The target is the HTH-type transcriptional regulator YjiE from Pseudomonadota.

Target sequence: MNFSWLDDFLALDSTGNFSRAAEMRHMTQPAFGRRIKSLEEWIGTELFDRSTHPIRLTVAGEWFRTTATELLEQIAKVPGEARRIAQATSSSLPFAATHALSFTFLPGWLQKFDALTTGGT

Starting antibody Fv, numbered sequentially along each chain: VH: EVQLVESGGGLVQPGGSLRLSCAASGFTSSLDSIHWVRQAPGKGLEWVASIYPGDGDTYYADSVKGRFTISADTSKNTAYLQMNSLRAEDTAVYYCARYHLTVSSYQIKIDGYWGQGTLVTVSS VL: DIQMTQSPSSLSASVGDRVTITCRASQSIGLYVAWYQQKPGKAPKLLIYSASSLRSGVPSRFSGSRSGTDFTLTISSLQPEDFATYYCQQNFIGGGLGTFGQGTKVEIK

This is the structural model for those sequences.
Amino acid sequence: MNFSWLDDFLALDSTGNFSRAAEMRHMTQPAFGRRIKSLEEWIGTELFDRSTHPIRLTVAGEWFRTTATELLEQIAKVPGEARRIAQATSSSLPFAATHALSFTFLPGWLQKFDALTTGGT
Amino acid sequence: EVQLVESGGGLVQPGGSLRLSCAASGFTSSLDSIHWVRQAPGKGLEWVASIYPGDGDTYYADSVKGRFTISADTSKNTAYLQMNSLRAEDTAVYYCARYHLTVSSYQIKIDGYWGQGTLVTVSS
Amino acid sequence: DIQMTQSPSSLSASVGDRVTITCRASQSIGLYVAWYQQKPGKAPKLLIYSASSLRSGVPSRFSGSRSGTDFTLTISSLQPEDFATYYCQQNFIGGGLGTFGQGTKVEIK
Repeated sequence: MNFSWLDDFLALDSTGNFSRAAEMRHMTQPAFGRRIKSLEEWIGTELFDRSTHPIRLTVAGEWFRTTATELLEQIAKVPGEARRIAQATSSSLPFAATHALSFTFLPGWLQKFDALTTGGT
Repeated sequence: EVQLVESGGGLVQPGGSLRLSCAASGFTSSLDSIHWVRQAPGKGLEWVASIYPGDGDTYYADSVKGRFTISADTSKNTAYLQMNSLRAEDTAVYYCARYHLTVSSYQIKIDGYWGQGTLVTVSS
Repeated sequence: DIQMTQSPSSLSASVGDRVTITCRASQSIGLYVAWYQQKPGKAPKLLIYSASSLRSGVPSRFSGSRSGTDFTLTISSLQPEDFATYYCQQNFIGGGLGTFGQGTKVEIK
């Protein structure tokens, strides 16, 4: 999936102006306008109210901004979560975090598990 | 990193004129916006005027339309506020603000820079 | 120009308290509200833009929200350094005019 349209969306949201947003995105205004329209067609509704000056989000656009931010945050977690799952399947869990983080972040069940496998350390 | 320095404040009689300057140092962009915001002694913030130097769009608060003119000289990285027909109620500290926006990696980054302010006193 | 009506004009609170400041726009302005902190003798500092987006480097105890034309700044656990005056603004991000509310002075007991 090409996410460059999300940066296009944010450029228009933050500027309220197709000309400035297009310049920010390093393209012509007609090319930028087509990219925004394509995003709106993919979503199935208008995200921007073009009748206002400055250009503003529609209600759907406000929802999209929030939803896109949440989705990107979840996608950003994927590499770290995959690595944590791979490390958790080994017979030993690395305690590479500082001891302070171990006591504040590790749940009590992990400490009990380690005691059972190591003979009560 | 951008530093802003306002200058040109002072004492002026009602009906007089004054020109404020806002000089920027450091990296600037044609997409930046520049704003004048004033604060009367003991009072709140009041937006005065804005300019987008790259395309020259200007905006004015109703209280100053027709009397104040915002402009920019991009070759000097300097914005100006020409204040004419000054009134006692124009007495304030005048701040210059410059906002730089970028969008990348699905996030808006905002760098907002403010000067120290320059005092304008309109008194007979 | 749009009017931004901010309340309260002042409040007193203790360290650790949850503080809420509200701002009402005179007409629909979408998400385009900023919140500023100003300490005496200093220029304002941007905290929040687009109603709820926290500027980088601003502590997470600050948050913003919107319900229609009503906007709220919340400080979840007040700290001594949060003594300041707070302003809402119809912000220029998203193309607003930059109109400010009247301000709210927050005093630490």

All structures and binding effects here come from computation, not measurement.

## Mutant 1

Problem: Should heavy-chain Leu31Trp/Ser105Thr with light-chain Gly94Val bind worse than the starting design?

Solution: No, predicted binding is about the same, so the start remains the working design. In CDR-H1, Trp31 still touches target Arg20 and Glu23 but loses Met24. Val94 gives up a backbone hydrogen bond with target Ser14, while Thr105 gains one to Asp7. Gains and losses may cancel.

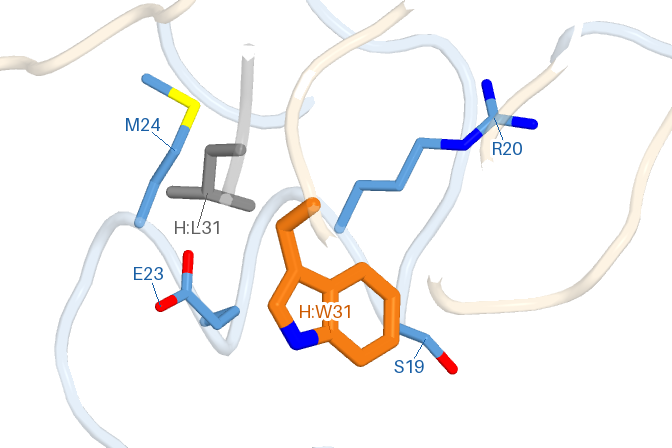
Heavy-chain Leu31Trp near target Arg20, Glu23 and Met24, with the old side chain gray, the new orange and target residues blue. The close-ups each come from a single predicted structure, whose polar contacts are dashed; a bond that most other predictions lack is treated as absent in the text.

## Mutant 2

Problem: Does heavy-chain Tyr106Thr with light-chain Gly30Asp/Ser50Thr bind more tightly than the working design?

Solution: No, predicted binding is far weaker, and no reliable pose emerges. Tyr106 in CDR-H3 lies against target Phe3, Leu6, Asp7 and Leu72, a mostly hydrophobic patch that threonine is probably too small to cover. Neither light-chain position had a stable contact to lose.

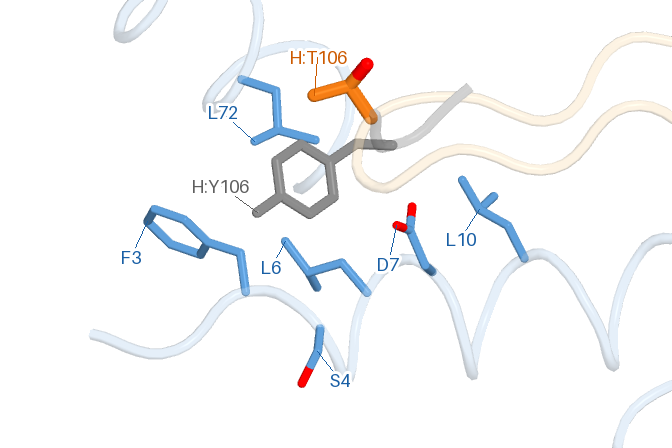
Heavy-chain Tyr106Thr, overlaid on the earlier pose, near target Phe3, Leu6 and Leu72.

## Mutant 3

Problem: With heavy-chain Ser105Arg and light-chain Leu31Met, is binding tightened or loosened?

Solution: Seemingly neither, by prediction. Both original residues only graze the target. Arg105 adds a backbone hydrogen bond to target Asp7, but no salt bridge, and Met31 settles against target Arg65, without evident benefit.

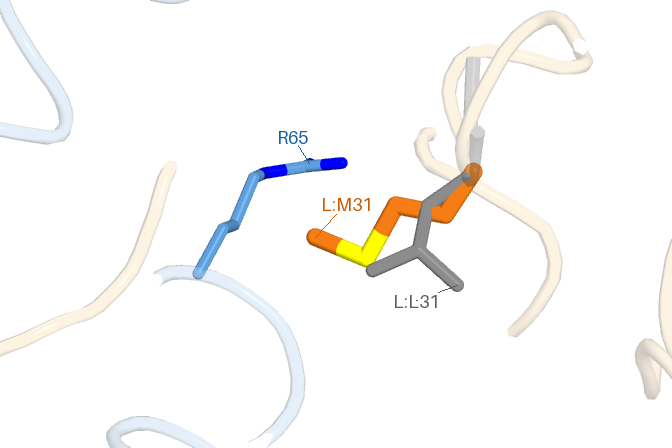
Light-chain Leu31Met beside target Arg65, in the new pose.

## Mutant 4

Problem: Would dropping heavy-chain Leu101Val with light-chain Gly30Trp/Tyr32Glu mean missing a better binder?

Solution: No, predicted binding declines, and the pose is uncertain. Tyr32 in CDR-L1 hydrogen-bonds to target Asp13, which could repel a glutamate. Valine may also shorten the reach of Leu101 toward target Ser14 and Met24.

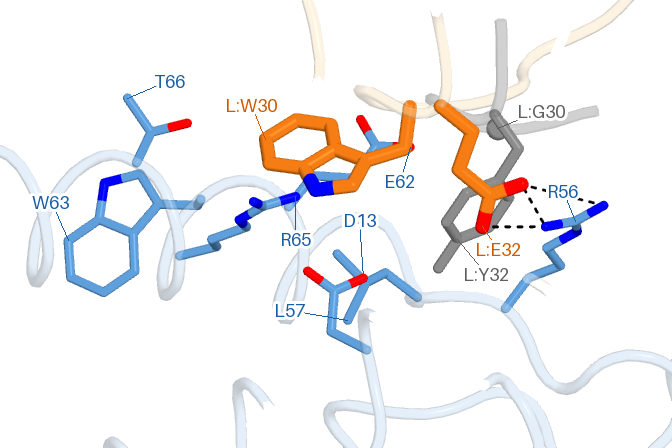
Light-chain Tyr32Glu/Gly30Trp near target Asp13 and Arg65.

## Mutant 5

Problem: Does heavy-chain Ser30Asp with light-chain Tyr32Pro weaken binding?

Solution: Yes, the predicted loss is large, with no trustworthy pose. Proline cannot supply tyrosine's hydrogen bond to target Asp13, and aspartate puts a negative charge where Ser30 bonds to target Glu23. Either could be responsible.

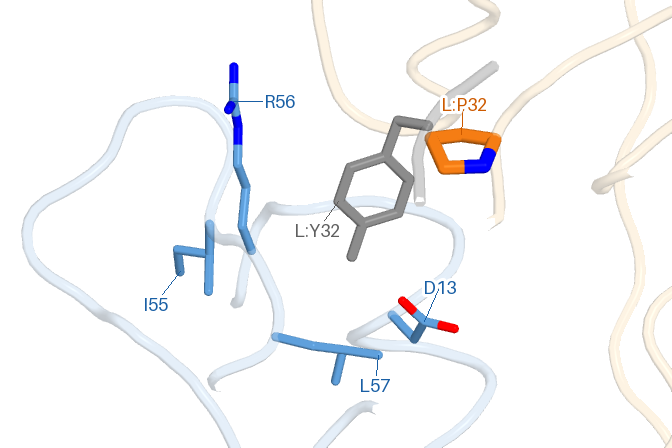
Light-chain Tyr32Pro near target Asp13.

## Mutant 6

Problem: Should heavy-chain Ser104Tyr with light-chain Tyr32Glu/Gly94Asn bind worse than the working design?

Solution: Yes, it is expected to bind worse, and its placement is uncertain. Glutamate again replaces the hydrogen-bond partner of target Asp13. Asn94 might also disturb the backbone pairing with target Ser14, while Tyr104 adds bulk near Asp7.

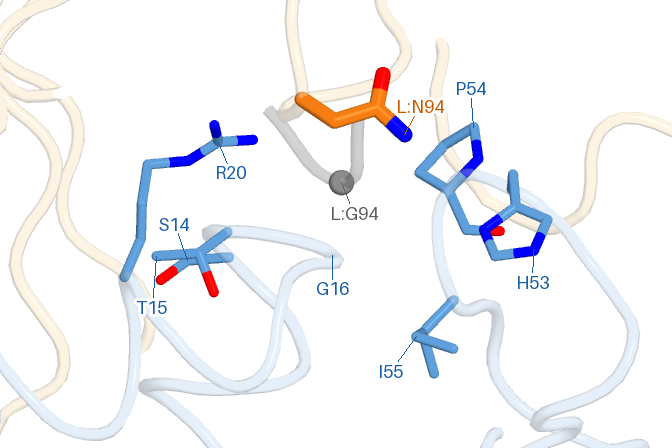
Light-chain Gly94Asn, overlaid on the earlier pose, near target Ser14 and Pro54.

## Mutant 7

Problem: Does heavy-chain Ser104Glu with light-chain Val33Leu/Gly94Ser bind more tightly than the working design?

Solution: Yes, tighter binding is predicted, and this becomes the working design. The replaced residues explain little: Glu104 only brushes target Asp7, Leu33 makes no lasting contact, and Ser94 trades the Ser14 bond for glancing contact with Pro54 and Arg56. The gain may arise elsewhere, as light-chain Ser50 bonds to target Arg65 and Phe92 rests on target Arg56.

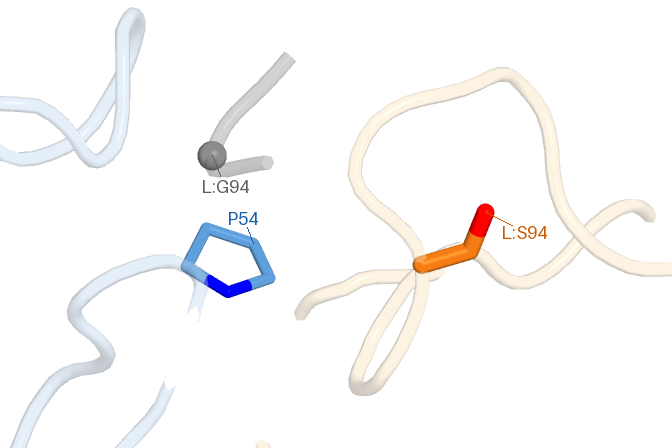
Light-chain Gly94Ser beside target Pro54, in the new pose.

## Mutant 8

Problem: With light-chain Arg55Gln/Phe92Tyr, is binding tightened or loosened?

Solution: Tightened, according to the prediction, so both replacements carry forward. Position 55 stays clear of the target, and Tyr92 leaves target Arg56 to skim Asp13 and Ser14. A shift in pose may explain the gain. Although the bond from light-chain Ser50 is lost, heavy-chain Asp57 and Tyr59 reach target Asn17 and Pro54, respectively, and light-chain Ser28 hydrogen-bonds to target Thr66.

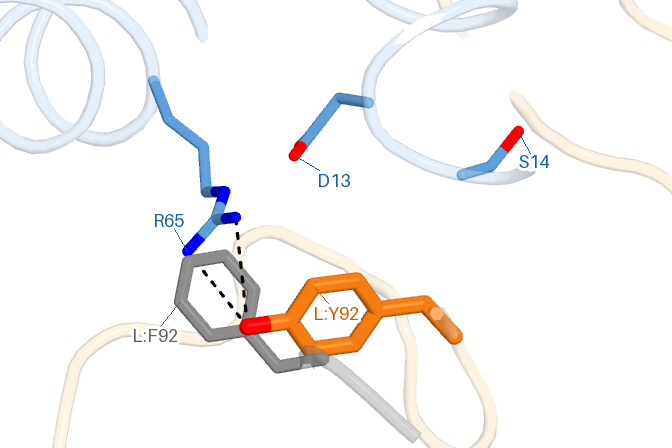
Light-chain Phe92Tyr near target Asp13, Ser14 and Arg65, in the new pose.

## Mutant 9

Problem: Would setting aside heavy-chain Tyr52Gln/Asp57Glu mean missing a better binder?

Solution: No, predicted binding falls sharply. In CDR-H2, Gln52 keeps contact with target Arg20 and adds a hydrogen bond. Glu57, however, retains target His53 while losing the Arg20 salt bridge and the Asn17 bond, and heavy-chain Tyr59 also releases Arg20. Side-chain length seems to matter here as well as charge.

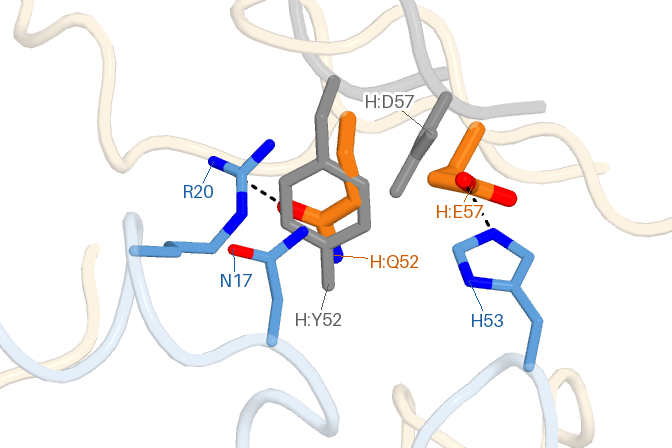
Heavy-chain Tyr52Gln/Asp57Glu near target Asn17, Arg20 and His53.

## Mutant 10

Problem: Does light-chain Gly30Ser/Ile93Pro weaken binding?

Solution: Yes, greatly, by prediction. Ser30 gains a hydrogen bond to target Glu62, while Pro93 grazes Arg56 instead of Asp13, Ser14 and Arg65. The pose moves, perhaps because proline constrains CDR-L3. Heavy-chain Tyr59 swaps target Arg20 and Pro54 for His53, and light-chain Ser28 loses target Thr66.

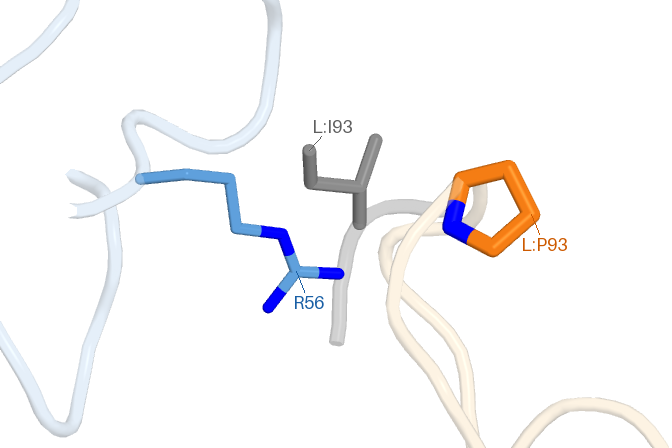
Light-chain Ile93Pro beside target Arg56, in the new pose.

## Mutant 11

Problem: Should heavy-chain Tyr59Gln with light-chain Ser28Phe bind worse than the working design?

Solution: No, it should bind about as well in the model, and the working design stands. Gln59 loses target Arg20 and Pro54. Phe28 exchanges hydrogen bonds for packing against target Arg65, Thr66 and Thr69, which may compensate.

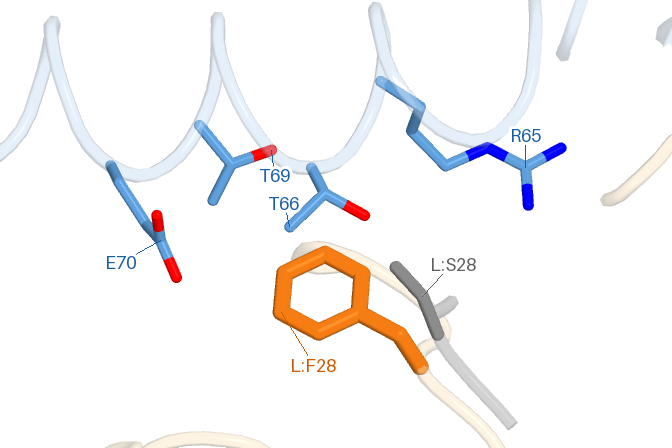
Light-chain Ser28Phe near target Arg65, Thr66 and Thr69.

## Mutant 12

Problem: Does heavy-chain Ile108Leu with light-chain Tyr92Phe bind more tightly than the working design?

Solution: Yes, predicted binding improves, and both replacements are kept. Their contacts do not show why: Leu108 meets target Leu10 and Ser14 as isoleucine does, and the restored Phe92 still just skims Asp13 and Ser14. Leucine's different branching may fit better, but its effect is not isolated.

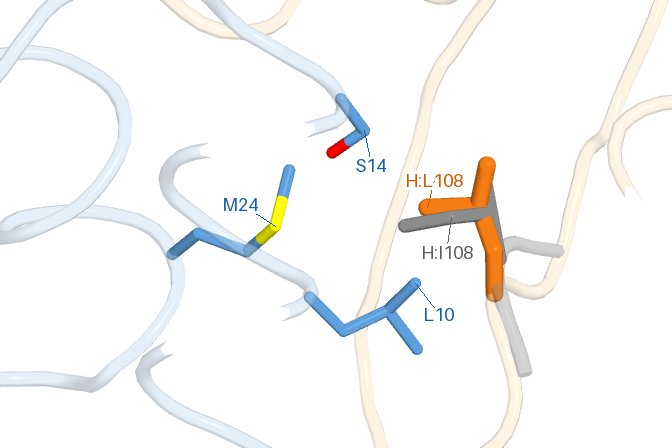
Heavy-chain Ile108Leu near target Leu10, Ser14 and Met24.

## Mutant 13

Problem: With heavy-chain Leu108Ile and light-chain Phe92Gly/Ser94Gly, is binding tightened or loosened?

Solution: Loosened, the model suggests. Positions 108 and 92 keep their partners. Gly94 pairs with the backbone of target Asp13 and Ser14 but lacks serine's contact with Pro54 and hydrogen bond to the Ile55 backbone. Light-chain Gly95 also loses target Thr15. The added glycines may make CDR-L3 too flexible.

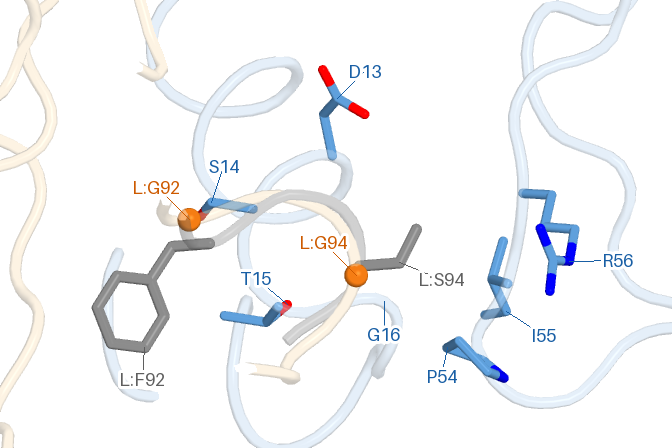
Light-chain Phe92Gly/Ser94Gly near target Asp13, Ser14, Pro54 and Ile55.

## Mutant 14

Problem: Would discarding heavy-chain Asp57Leu with light-chain Ser28Tyr mean missing a better binder?

Solution: No, computed binding declines. Uncharged Leu57 forfeits the salt bridge to target Arg20 and the hydrogen bond to His53. Tyr28 leans on target Thr66 instead of bonding to it. Since mutant 11 tolerates a ring there, losing Asp57 is the likelier cause.

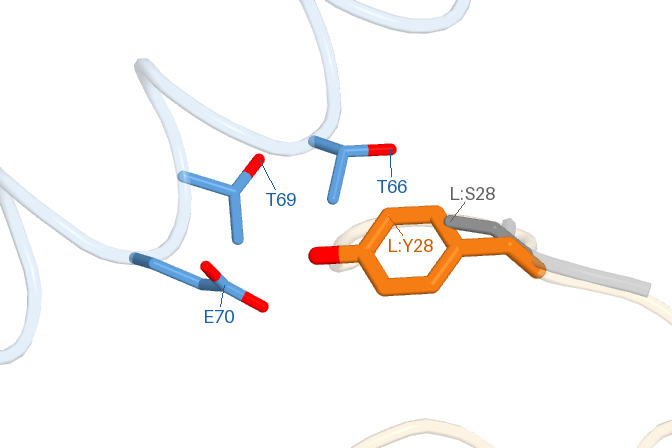
Light-chain Ser28Tyr near target Thr66, Thr69 and Glu70.

## Mutant 15

Problem: Does heavy-chain Ser29Ile/Tyr106Asp with light-chain Leu31Phe weaken binding?

Solution: Yes, predicted binding is much weaker, and no dependable pose is found. Aspartate replaces the ring covering target Phe3, Leu6 and Leu72 and brings a like charge near Asp7. This probably dominates, though the replacements beside target Glu23 (Ile29) and Thr69 (Phe31) could contribute.

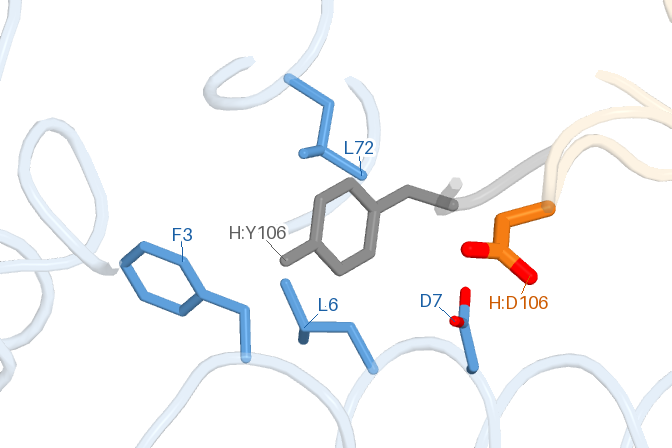
Heavy-chain Tyr106Asp, overlaid on the earlier pose, near target Phe3, Leu6, Asp7 and Leu72.

## The resulting design

Mutant 12 is the best overall: VH: EVQLVESGGGLVQPGGSLRLSCAASGFTSSLDSIHWVRQAPGKGLEWVASIYPGDGDTYYADSVKGRFTISADTSKNTAYLQMNSLRAEDTAVYYCARYHLTVESYQLKIDGYWGQGTLVTVSS VL: DIQMTQSPSSLSASVGDRVTITCRASQSIGLYLAWYQQKPGKAPKLLIYSASSLQSGVPSRFSGSRSGTDFTLTISSLQPEDFATYYCQQNFISGGLGTFGQGTKVEIK

It carries heavy-chain Ser104Glu/Ile108Leu and light-chain Val33Leu/Arg55Gln/Gly94Ser. Its predicted binding is far better than the start's, with moderate confidence in the interface.

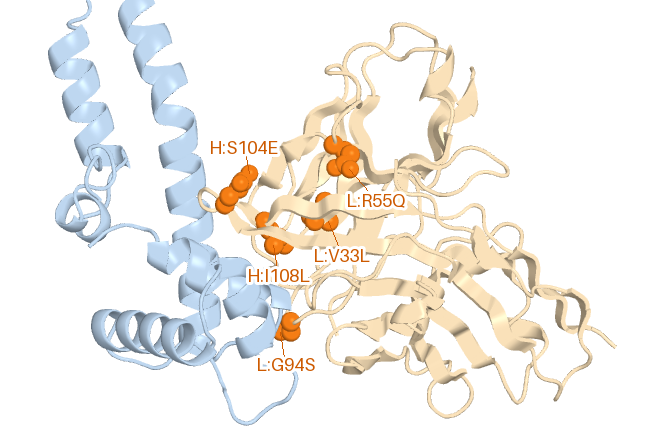
The final complex, with the target pale blue, the binder pale orange and changed side chains as orange spheres.

## What the target wants

The predictions favor hydrophobic coverage from CDR-H3: aromatic Tyr106 on target Phe3, Leu6 and Leu72, with aliphatic Val103 and Leu108 around target Leu10. They also favor surrounding target Arg20 with heavy-chain Tyr52 and the short carboxylates of Asp55 and Asp57. In the light chain, Tyr32 supplies a ring and a hydrogen-bond donor for target Asp13, while small, polar Ser94 and neighboring Gly95 bond to the target backbone.

Although no replacement is tested alone, the predictions argue against small or acidic residues at heavy-chain 106, lengthening or neutralizing heavy-chain Asp57, glutamate or proline at light-chain 32, and proline or extra glycines at light-chain 92 to 94.